The target is a DUF2442 domain-containing protein from Coriobacteriia. The site considered here spans short helices, strands and connecting loops, and mixes acidic, basic and hydrophobic side chains. The binder is an antibody Fv. All structures and binding effects described here come from computation, and none has been measured.

Target sequence: MFIKDGIAYAGEPVSGVKVIDAKVVNDLSMLVTFSTGETRLFDAAYLTKLPAFESLANRSVFDAFKIDRGVVTWNDGDIDVAPQEMYVKSFKYETVA

Starting design: VH: QVQLVQSGAEVKKPGASVKVSCKASGYTSTFYRMNWMRQAPGQGLEWMGWIFSPMGYTTYADKFQGRVTFTLDTSISTAYMELSRLRSDDTAVYYCARLDILIPPRPFEYWGQGTLVTVSS VL: DVVMTQSPLSLPVTLGQPASISCRSSQSLLSKNGNTQLHWYLQKPGQSPQLLIYLASNRASGVPDRFSGSGSGTDFTLKISRVEAEDVGVYYCMQTIMIQGTFGQGTKLEIK

This is the structural model for those sequences.
């Protein structure tokens, strides 16, 4: 809630975490750049055990991801991962020298 | 230099379990899949599954689901494969092979030396 | 499961002659990023498998240039331009298009 000119307004402009960019690396992993400015390693293998995500076990499906309004999607939007889930399940990483 | 060193050969009775270790050295990344394969005498290679470091997520080939467990001890760079309810047709050489996530895709460039597991009465 | 079929299963070759091994997959191994998820391994007698060719056509480190890989889609070939005694062993193709990887049956190369 915020007050402007003596009038109380409900809500706030909320910017949740979004995916800005992603790149498939080896196997079922991606380097994901989030709206936080961070690039993190996300591994999708745990998702393939869930019925809705089983098709990600096929590299032809996994590699064909899209980013739709800050959300990583597959199969024309039939499969998606919430950006917050992707962020929480991702790791900071260090470049191998 | 990069190496995968496995634990020594084992002789087991049917119904027992076996736990094979695979210790990695010469690697600088903590992001990898440790894959496990086996090869029965005179037979081809068979993929058993993998475990993802550091999270410990596992995928098991359907044939082994329910009998195999992969684990990690990242503090000593060691992966483990445990196979339970052993049968005589589990006699095989068991191999580990590592896929690094952040290095260019060369699947299973390095293999452990193999661990012979013999299951007999 | 993706089925990988090799031929021949036994390949006797005269030293210095070329050799060719075929591998066929039950589905396309081409991923959307343009990579072909097909790899070749050699298991020399008494040894662990060693990577020869990755992503259909790239030689692994230390692999002599007499080894070459080709093919796309579902049909793949490993060629040895001149067989040497050290090339004896069993050759395997393997796919990584699916999370559940699978190997071909193997091709035993031996000197006749």
């Amino acid at each position: 809630m915020f007050i402007k000119d003596g009038i109380a307004y409900a809500g706030e402009p909320v910017s949740g975490v979004k995916v800005i960019d992603a790149k498939v690396v080896n196997d079922l992993s991606m380097l994901v750049t989030f709206s936080t400015g961070e690039t993190r390693l996300f591994d999708a293998a745990y998702l393939t055990k869930l019925p809705a995500f089983e098709s990600l076990a096929n590299r032809s499906v996994f590699d064909a991801f899209k980013i739709d309004r800050g959300v990583v999607t597959w199969n024309d939007g039939d499969i998606d991962v919430a950006p917050q889930e992707m962020y929480v399940k991702s790791f900071k990483y260090e470049t191998v020298a | 230099q990069v190496q995968l060193v496995q634990s020594g050969a084992e002789v087991k009775k049917p119904g027992a379990s076996v736990k094979v270790s695979c210790k990695a050295s010469g690697y600088t990344s903590t992001f990898y899949r440790m894959n496990w394969m086996r090869q029965a005498p005179g037979q081809g290679l068979e993929w058993m599954g993998w475990i993802f470091s550091p999270m410990g997520y596992t995928t098991y080939a359907d044939k082994f689901q329910g009998r195999v467990t992969f684990t990690l001890d990242t503090s000593i760079s060691t992966a483990y494969m445990e196979l339970s309810r052993l049968r005589s047709d589990d006699t095989a050489v068991y191999y580990c092979a590592r896929l690094d996530i952040l290095i260019p895709p060369r699947p299973f460039e390095y293999w452990g030396q193999g661990t012979l597991v013999t299951v007999s009465s | 499961d993706v089925v990988m079929t090799q031929s021949p299963l036994s390949l006797p070759v005269t030293l210095g002659q070329p050799a060719s091994i075929s591998c066929r997959s039950s589905q396309s191994l081409l991923s959307k990023n343009g990579n072909t998820q097909l790899h070749w391994y050699l298991q020399k007698p008494g040894q662990s498998p060693q990577l020869l060719i990755y992503l259909a056509s790239n030689r692994a480190s230390g692999v002599p240039d007499r080894f070459s890989g080709s093919g796309s889609g579902t049909d793949f070939t490993l060629k040895i331009s001149r067989v040497e005694a050290e090339d004896v062993g069993v050759y395997y193709c393997m796919q990584t298009i699916m999370i559940q990887g699978t190997f071909g049956q193997g091709t035993k190369l031996e000197i006749k």

Numbering runs sequentially along each chain, without an antibody scheme. Binder residues are marked heavy or light, and all others belong to the target. Each mutant is compared with its parent, the best design up to that point.

In the starting model, the heavy chain meets the acidic pair Asp27 and Asp43, the neighboring Asn26, and a hydrophobic patch formed by Leu41, Phe91 and Tyr93. The light chain lies mainly along the stretch from Ala57 to Ala64.

Heavy S29W, in CDR-H1, likely leaves complex formation unaffected. Neither serine nor tryptophan keeps a steady contact with the target, so the added ring seems to have little to bury itself against. Elsewhere, hydrogen bonds to Asn26 and Ser60 drop out and heavy Arg33 gains one to the Asp27 backbone. The starting design remains the parent.

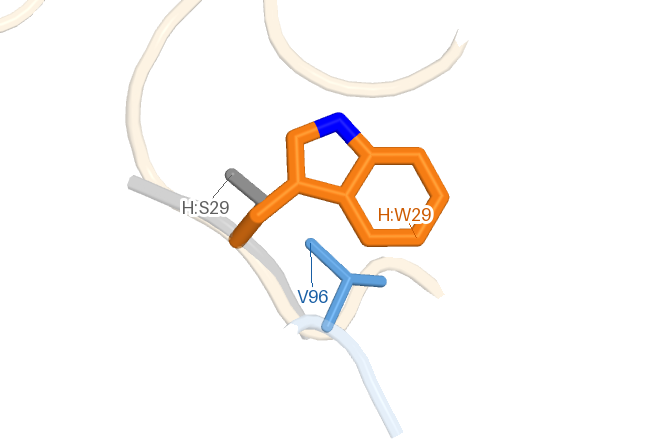
Heavy S29W and target Val96, with the old side chain in gray, the new one in orange and the target in blue. Each close-up shows one of several predicted models, with close polar atoms joined by dashes; the description keeps to bonds found in a majority of the models.

With heavy M55S, in CDR-H2, the binder appears in the model to bind the target more tightly. Methionine rests against Phe91, whereas serine only grazes it. Heavy Tyr57 now reaches Ala45 and light Asn33 meets Asp63, although other contacts lapse, including that of heavy Ile101 with Leu41. The smaller side chain may let the loop settle more comfortably, but the contacts do not establish this. The mutation is carried forward.

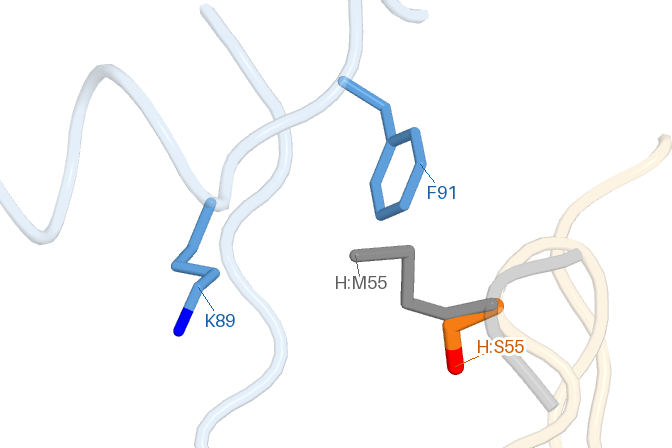
Heavy M55S beside target Lys89 and Phe91.

Heavy R33Y, in CDR-H1, is flagged for a possible large loss of predicted affinity. Arginine forms salt bridges with Asp27 and Asp43 and donates a hydrogen bond to the Asp27 backbone. Tyrosine still touches Asp27 and hydrogen-bonds to Asp43, but it cannot offset their charge, and packing at Leu28, Ala45 and Ala57 thins. Covering these carboxylates without a positive partner is the probable cost. The parent keeps its arginine.

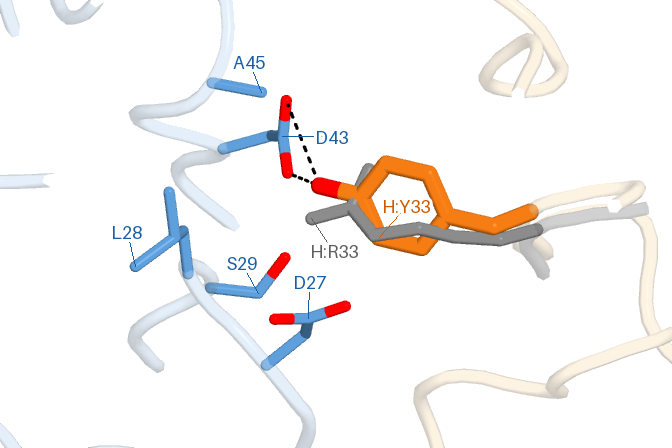
Heavy R33Y among target Asp27, Leu28, Ser29, Asp43 and Ala45.

Once heavy F31N is made in the same loop, the binder is expected to grip the target more loosely than the parent does. Phenylalanine spans Leu41 and Phe91, while asparagine reaches only Leu41. Heavy Ile101 regains its contact with Leu41, yet this does not make up the difference. A short, polar amide is presumably a poor substitute for a phenyl ring on this nonpolar surface, and the mutant is set aside.

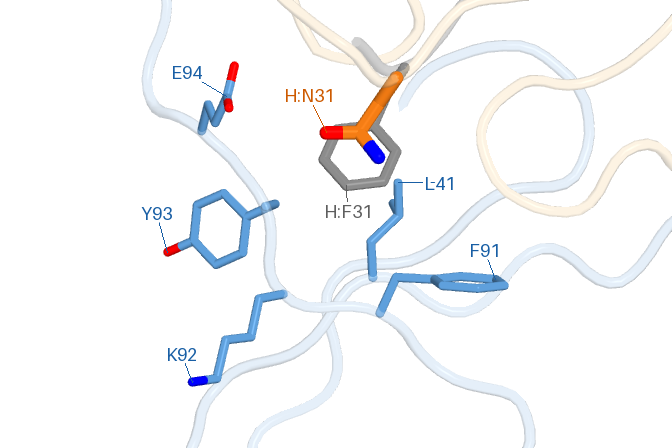
Heavy F31N with target Leu41 and the segment from Phe91 to Glu94.

Against the target, light G101R, in CDR-L3, makes for a better predicted binder. Glycine offers no lasting contact, but arginine reaches Asp27 and forms a salt bridge, so both chains now bring positive charge to this aspartate. Nearby, heavy Trp50 shifts from Ala45 to Asp27, heavy Arg33 hydrogen-bonds to target Ser29, and heavy Ile101 meets Leu41. The added charge pairing is the simplest explanation for the gain. This mutant becomes the parent.

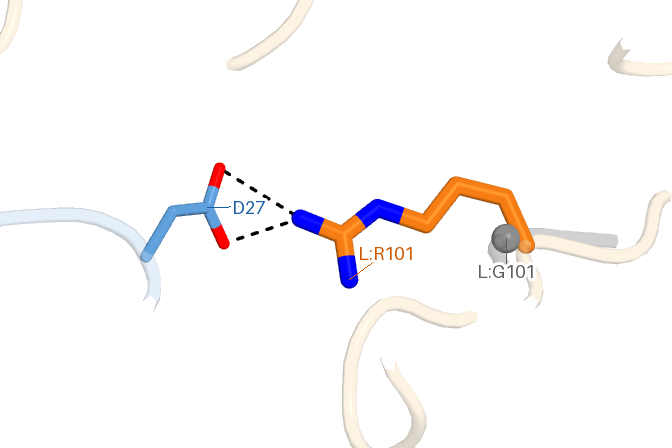
Light G101R beside target Asp27.

Together, light I97Q and light M98H, both in CDR-L3, likely leave complex formation much as it was. The glutamine gives up isoleucine's packing against Arg59 but preserves the main-chain hydrogen bond to it, and the histidine covers Ala57 and Asn58 as methionine does. Light Gln37 also engages Arg59, and heavy Tyr57 hydrogen-bonds to Lys49. A loop held partly through its backbone may be forgiving about side chains. Neither mutation is kept.

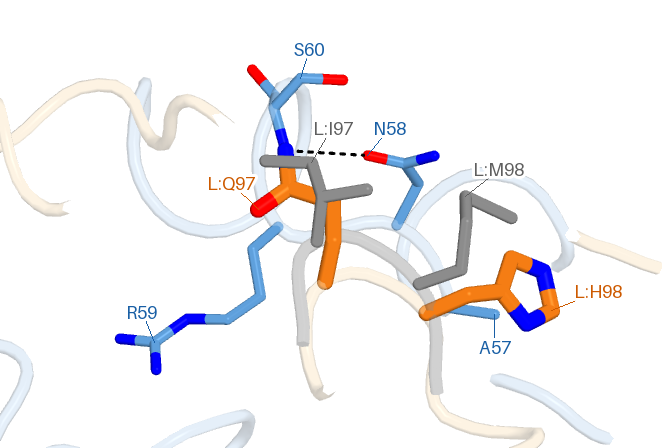
Light I97Q and M98H along target Ala57, Asn58, Arg59 and Ser60.

With heavy W50M in CDR-H2 and heavy P105G in CDR-H3, the modelled binder appears to hold the target more tightly. Methionine has less contact with Asp27 than tryptophan does, and glycine, like proline, only skims the surface near Asn26. CDR-H3 meanwhile rearranges its contacts: the backbone of heavy Arg106 takes over from that of heavy Ile101 in bonding to Asn26, and the isoleucine comes to lie against target Ser29, which loses its hydrogen bond from heavy Arg33. Reduced crowding or a more pliable loop could be responsible, but the two effects cannot be separated. Both mutations are carried forward.

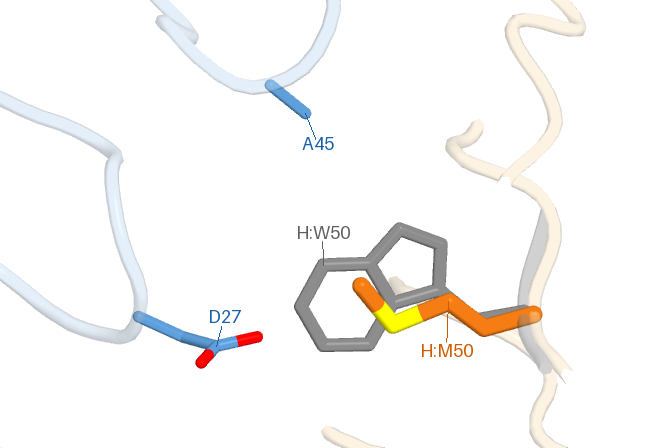
Heavy W50M with target Asp27 and Ala45.

Light R101P raises a flag for a possible loss of predicted affinity. Proline makes no stable contact with the target, so the salt bridge to Asp27 disappears. The hydrogen bond from light Gln37 to Arg59 and the packing of light Ser31 against Asp63 go too. Arginine outranks both flexible glycine and rigid proline here, which suggests that its charge and reach are what matter. It stays in the parent.

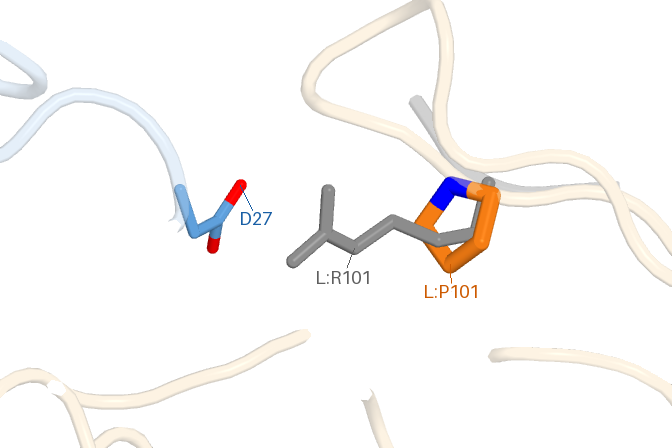
Light R101P beside target Asp27.

Once light T96D is made in CDR-L3, the binder is predicted to grip about as tightly as the parent does. Threonine scarcely reaches Arg59, whereas aspartate forms a salt bridge with it. However, Arg59 now also lies close to the like charge of light Arg101, and CDR-L1 loses packing against Arg59, Ser60 and Asp63. These costs, along with that of stripping water from a carboxylate, may cancel the benefit. The parent is unchanged.

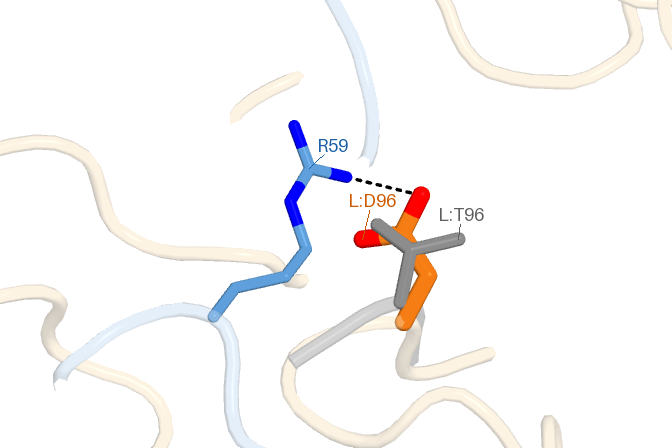
Light T96D beside target Arg59.

Light K32G, in CDR-L1, makes for an essentially unchanged binder in the prediction. Lysine lies against Ser60 and Ala64, and glycine exchanges these contacts for a main-chain hydrogen bond with Arg59. Either the trade is even or neither interaction contributes much. The lysine is retained.

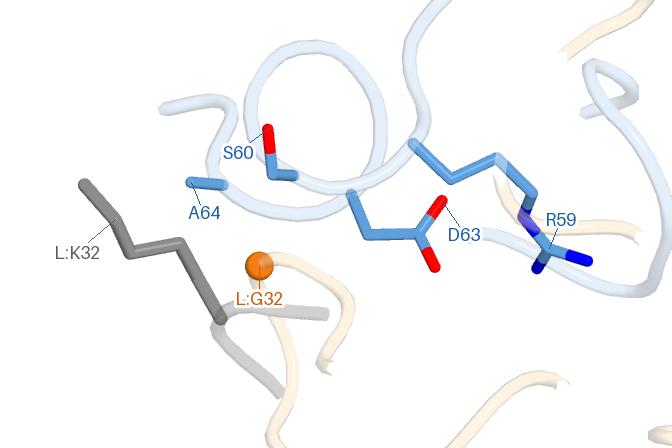
Light K32G with target Arg59, Ser60, Asp63 and Ala64.

Heavy F31N, made again in the current parent, likely disfavors complex formation. Asparagine touches Leu41 and this time Tyr93, but again loses Phe91. The backbone bond from heavy Asp100 to Asn26 and some light-chain packing also lapse. The same result in two backgrounds strengthens the inference that the phenyl ring's fit across Leu41 and Phe91 matters, and the mutation is dropped.

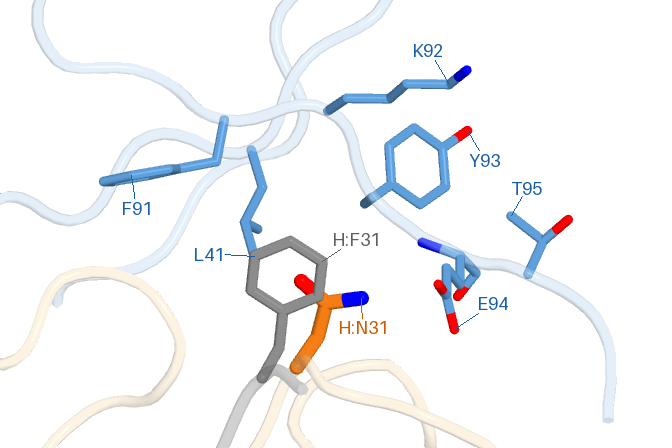
Heavy F31N with target Leu41 and the segment from Phe91 to Thr95.

With heavy I101D in CDR-H3 and light M98L in CDR-L3, the binder appears by computation to bind far less tightly. Isoleucine covers target Ser29 and Leu41, while aspartate leaves both and merely brushes Tyr93. On the light chain, leucine keeps methionine's contact with Asn58 but not with Ala57. The disturbance spreads: despite some new contacts, heavy Phe31 loses Phe91, heavy Tyr57 loses Ala45 and heavy Asp100 loses Asn26. A carboxylate would plausibly be unwelcome on a nonpolar spot close to the target's own acids, though this mutant isolates neither mutation. Both are discarded.

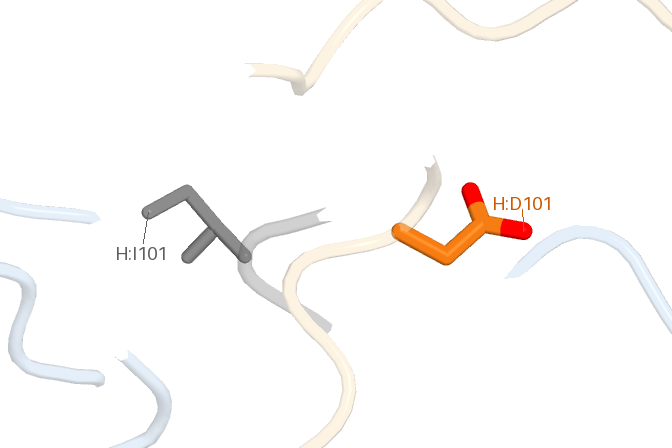
Heavy I101D, with the old binder laid onto the new pose and no target residue near enough to draw.

Heavy T58P in CDR-H2, combined with light K32G, likely has little effect on complex formation. The backbone hydrogen bond between heavy Thr58 and Lys49 is lost with proline, while the glycine again swaps side-chain packing for a main-chain bond to Arg59. Heavy Phe52 picks up a contact with Leu41. Since light K32G alone is also neutral, the bond to Lys49 seems dispensable. The parent stands.

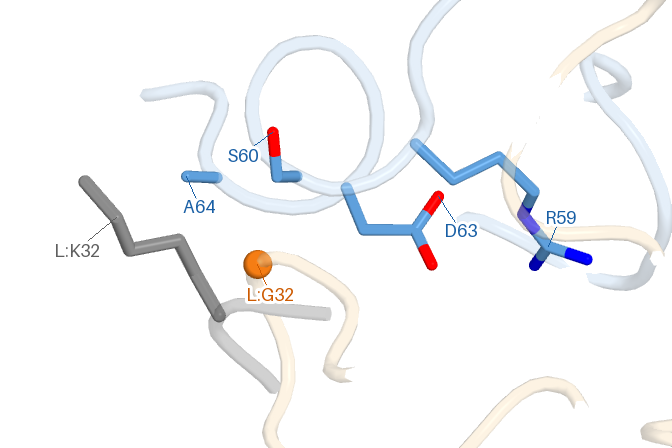
Light K32G near target Arg59, Ser60, Asp63 and Ala64.

Once heavy F31W and light T96S are made, the predicted grip on the target is looser than the parent's. Tryptophan contacts Leu41 and Phe91 just as phenylalanine does, and serine, like threonine, hardly meets Arg59. Only the packing of light Lys32 against Ser60 is lost, so the contacts explain little. The larger ring may fit the patch less well, but the light-chain mutation could also contribute. Neither is adopted.

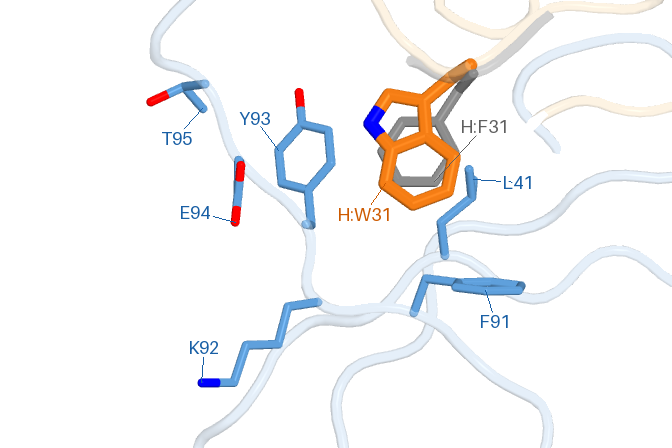
Heavy F31W with target Leu41 and residues Phe91 through Thr95.

Against the target, heavy L99Y, in CDR-H3, makes for a worse predicted binder. Leucine sits against Asp27, and tyrosine replaces that contact with a hydrogen bond. At the same time, the backbones of heavy Asp100 and heavy Arg106 let go of Asn26, and heavy Ile101 leaves target Ser29. The bulkier ring probably displaces the loop, costing more than its hydroxyl earns. Leucine is kept.

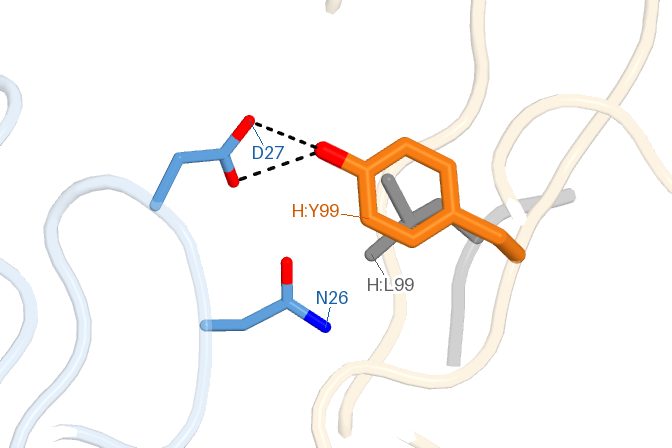
Heavy L99Y beside target Asn26 and Asp27.

Heavy P104L, further along CDR-H3, likely neither favors nor disfavors complex formation. Proline lies at the fringe of Val25 and Asn26, whereas leucine makes firm contact with Val25, and heavy Tyr57 adds a hydrogen bond to Lys49. The extra contact may be too exposed to count for much. The mutation is not carried forward.

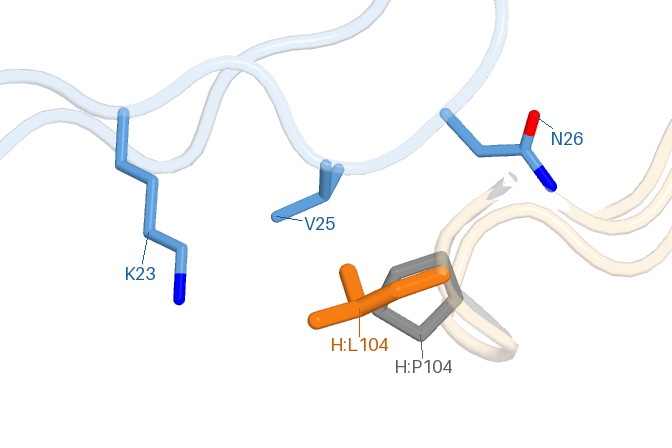
Heavy P104L with target Lys23, Val25 and Asn26.

With light L30I, in CDR-L1, the modelled binder appears to bind about as tightly as before. Both isomers make only glancing contact with Ser60, so the target presumably has little means of telling them apart. Light Lys32 slips off Ser60 and heavy Tyr57 bonds to Lys49, with no evident net effect. The parent is retained.

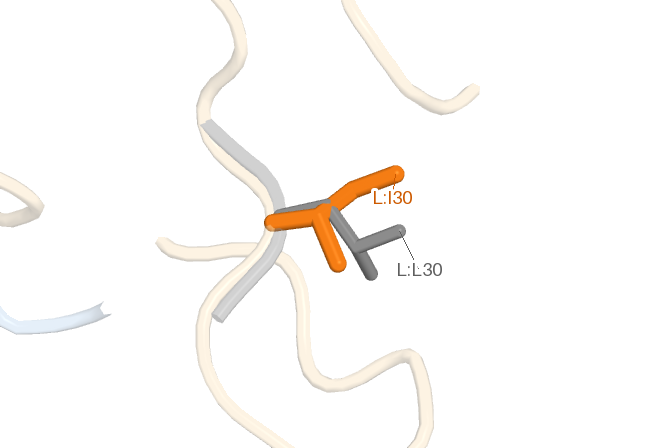
Light L30I, with no target residue close enough to be drawn.

Heavy T58W, in CDR-H2, is flagged for a possible drop in computed affinity. Tryptophan preserves the backbone hydrogen bond to Lys49 and also lies against that residue, while Ala45 gains a contact from heavy Phe52 and loses one from light Ile99. These changes do not clearly account for the result. Because proline is tolerated here alongside light K32G, the bulk of the indole is a likelier cause than the absence of threonine. The mutant is set aside.

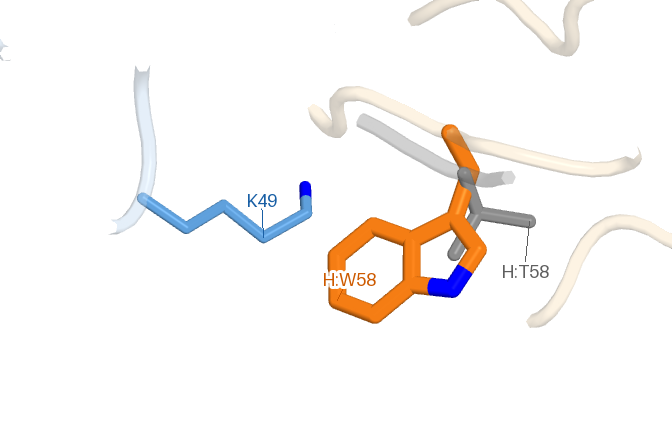
Heavy T58W beside target Lys49.

The best design of the series carries heavy W50M, M55S and P105G together with light G101R. It ranks far above the starting design in predicted binding, and its interface is modelled with confidence.

Final design: VH: QVQLVQSGAEVKKPGASVKVSCKASGYTSTFYRMNWMRQAPGQGLEWMGMIFSPSGYTTYADKFQGRVTFTLDTSISTAYMELSRLRSDDTAVYYCARLDILIPGRPFEYWGQGTLVTVSS VL: DVVMTQSPLSLPVTLGQPASISCRSSQSLLSKNGNTQLHWYLQKPGQSPQLLIYLASNRASGVPDRFSGSGSGTDFTLKISRVEAEDVGVYYCMQTIMIQRTFGQGTKLEIK

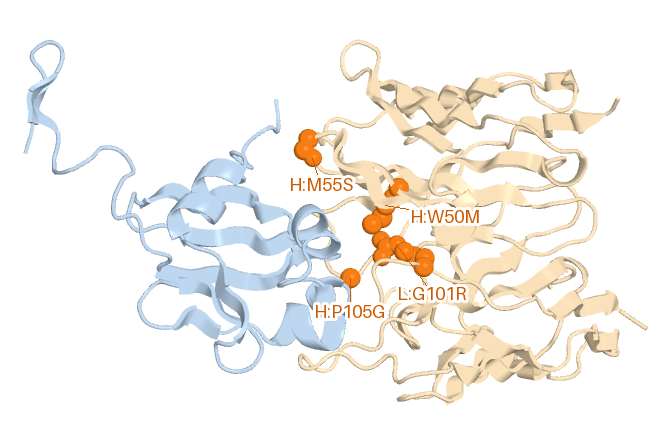
The whole final complex, with the target in pale blue, the binder in pale orange and the side chains that differ from the start as orange spheres.

The predictions favor a binder that meets the target's acidic center with long, positive side chains: heavy Arg33 across Asp27 and Asp43, and light Arg101 on Asp27. Beside these they favor hydrophobic residues of fitting size, with heavy Phe31 over Leu41 and Phe91, heavy Leu99 against Asp27 and, on the evidence of a double mutant, heavy Ile101 over target Ser29 and Leu41. The best model also uses the CDR-H3 backbone to hold Asn26 and the CDR-L3 backbone to pair with Ala57 and Arg59. Serine is preferred to methionine at heavy position 55, and heavy Met50 and heavy Gly105 are favored as a pair.

The substitutions tried at heavy positions 29 and 104 and light positions 30, 32 and 97 make little predicted difference, as does an added salt bridge to Arg59. What the predictions advise against is removing either arginine from Asp27, putting short polar or acidic side chains on the Leu41 patch, and introducing large aromatic rings at heavy positions 58 and 99, even where they add a contact of their own.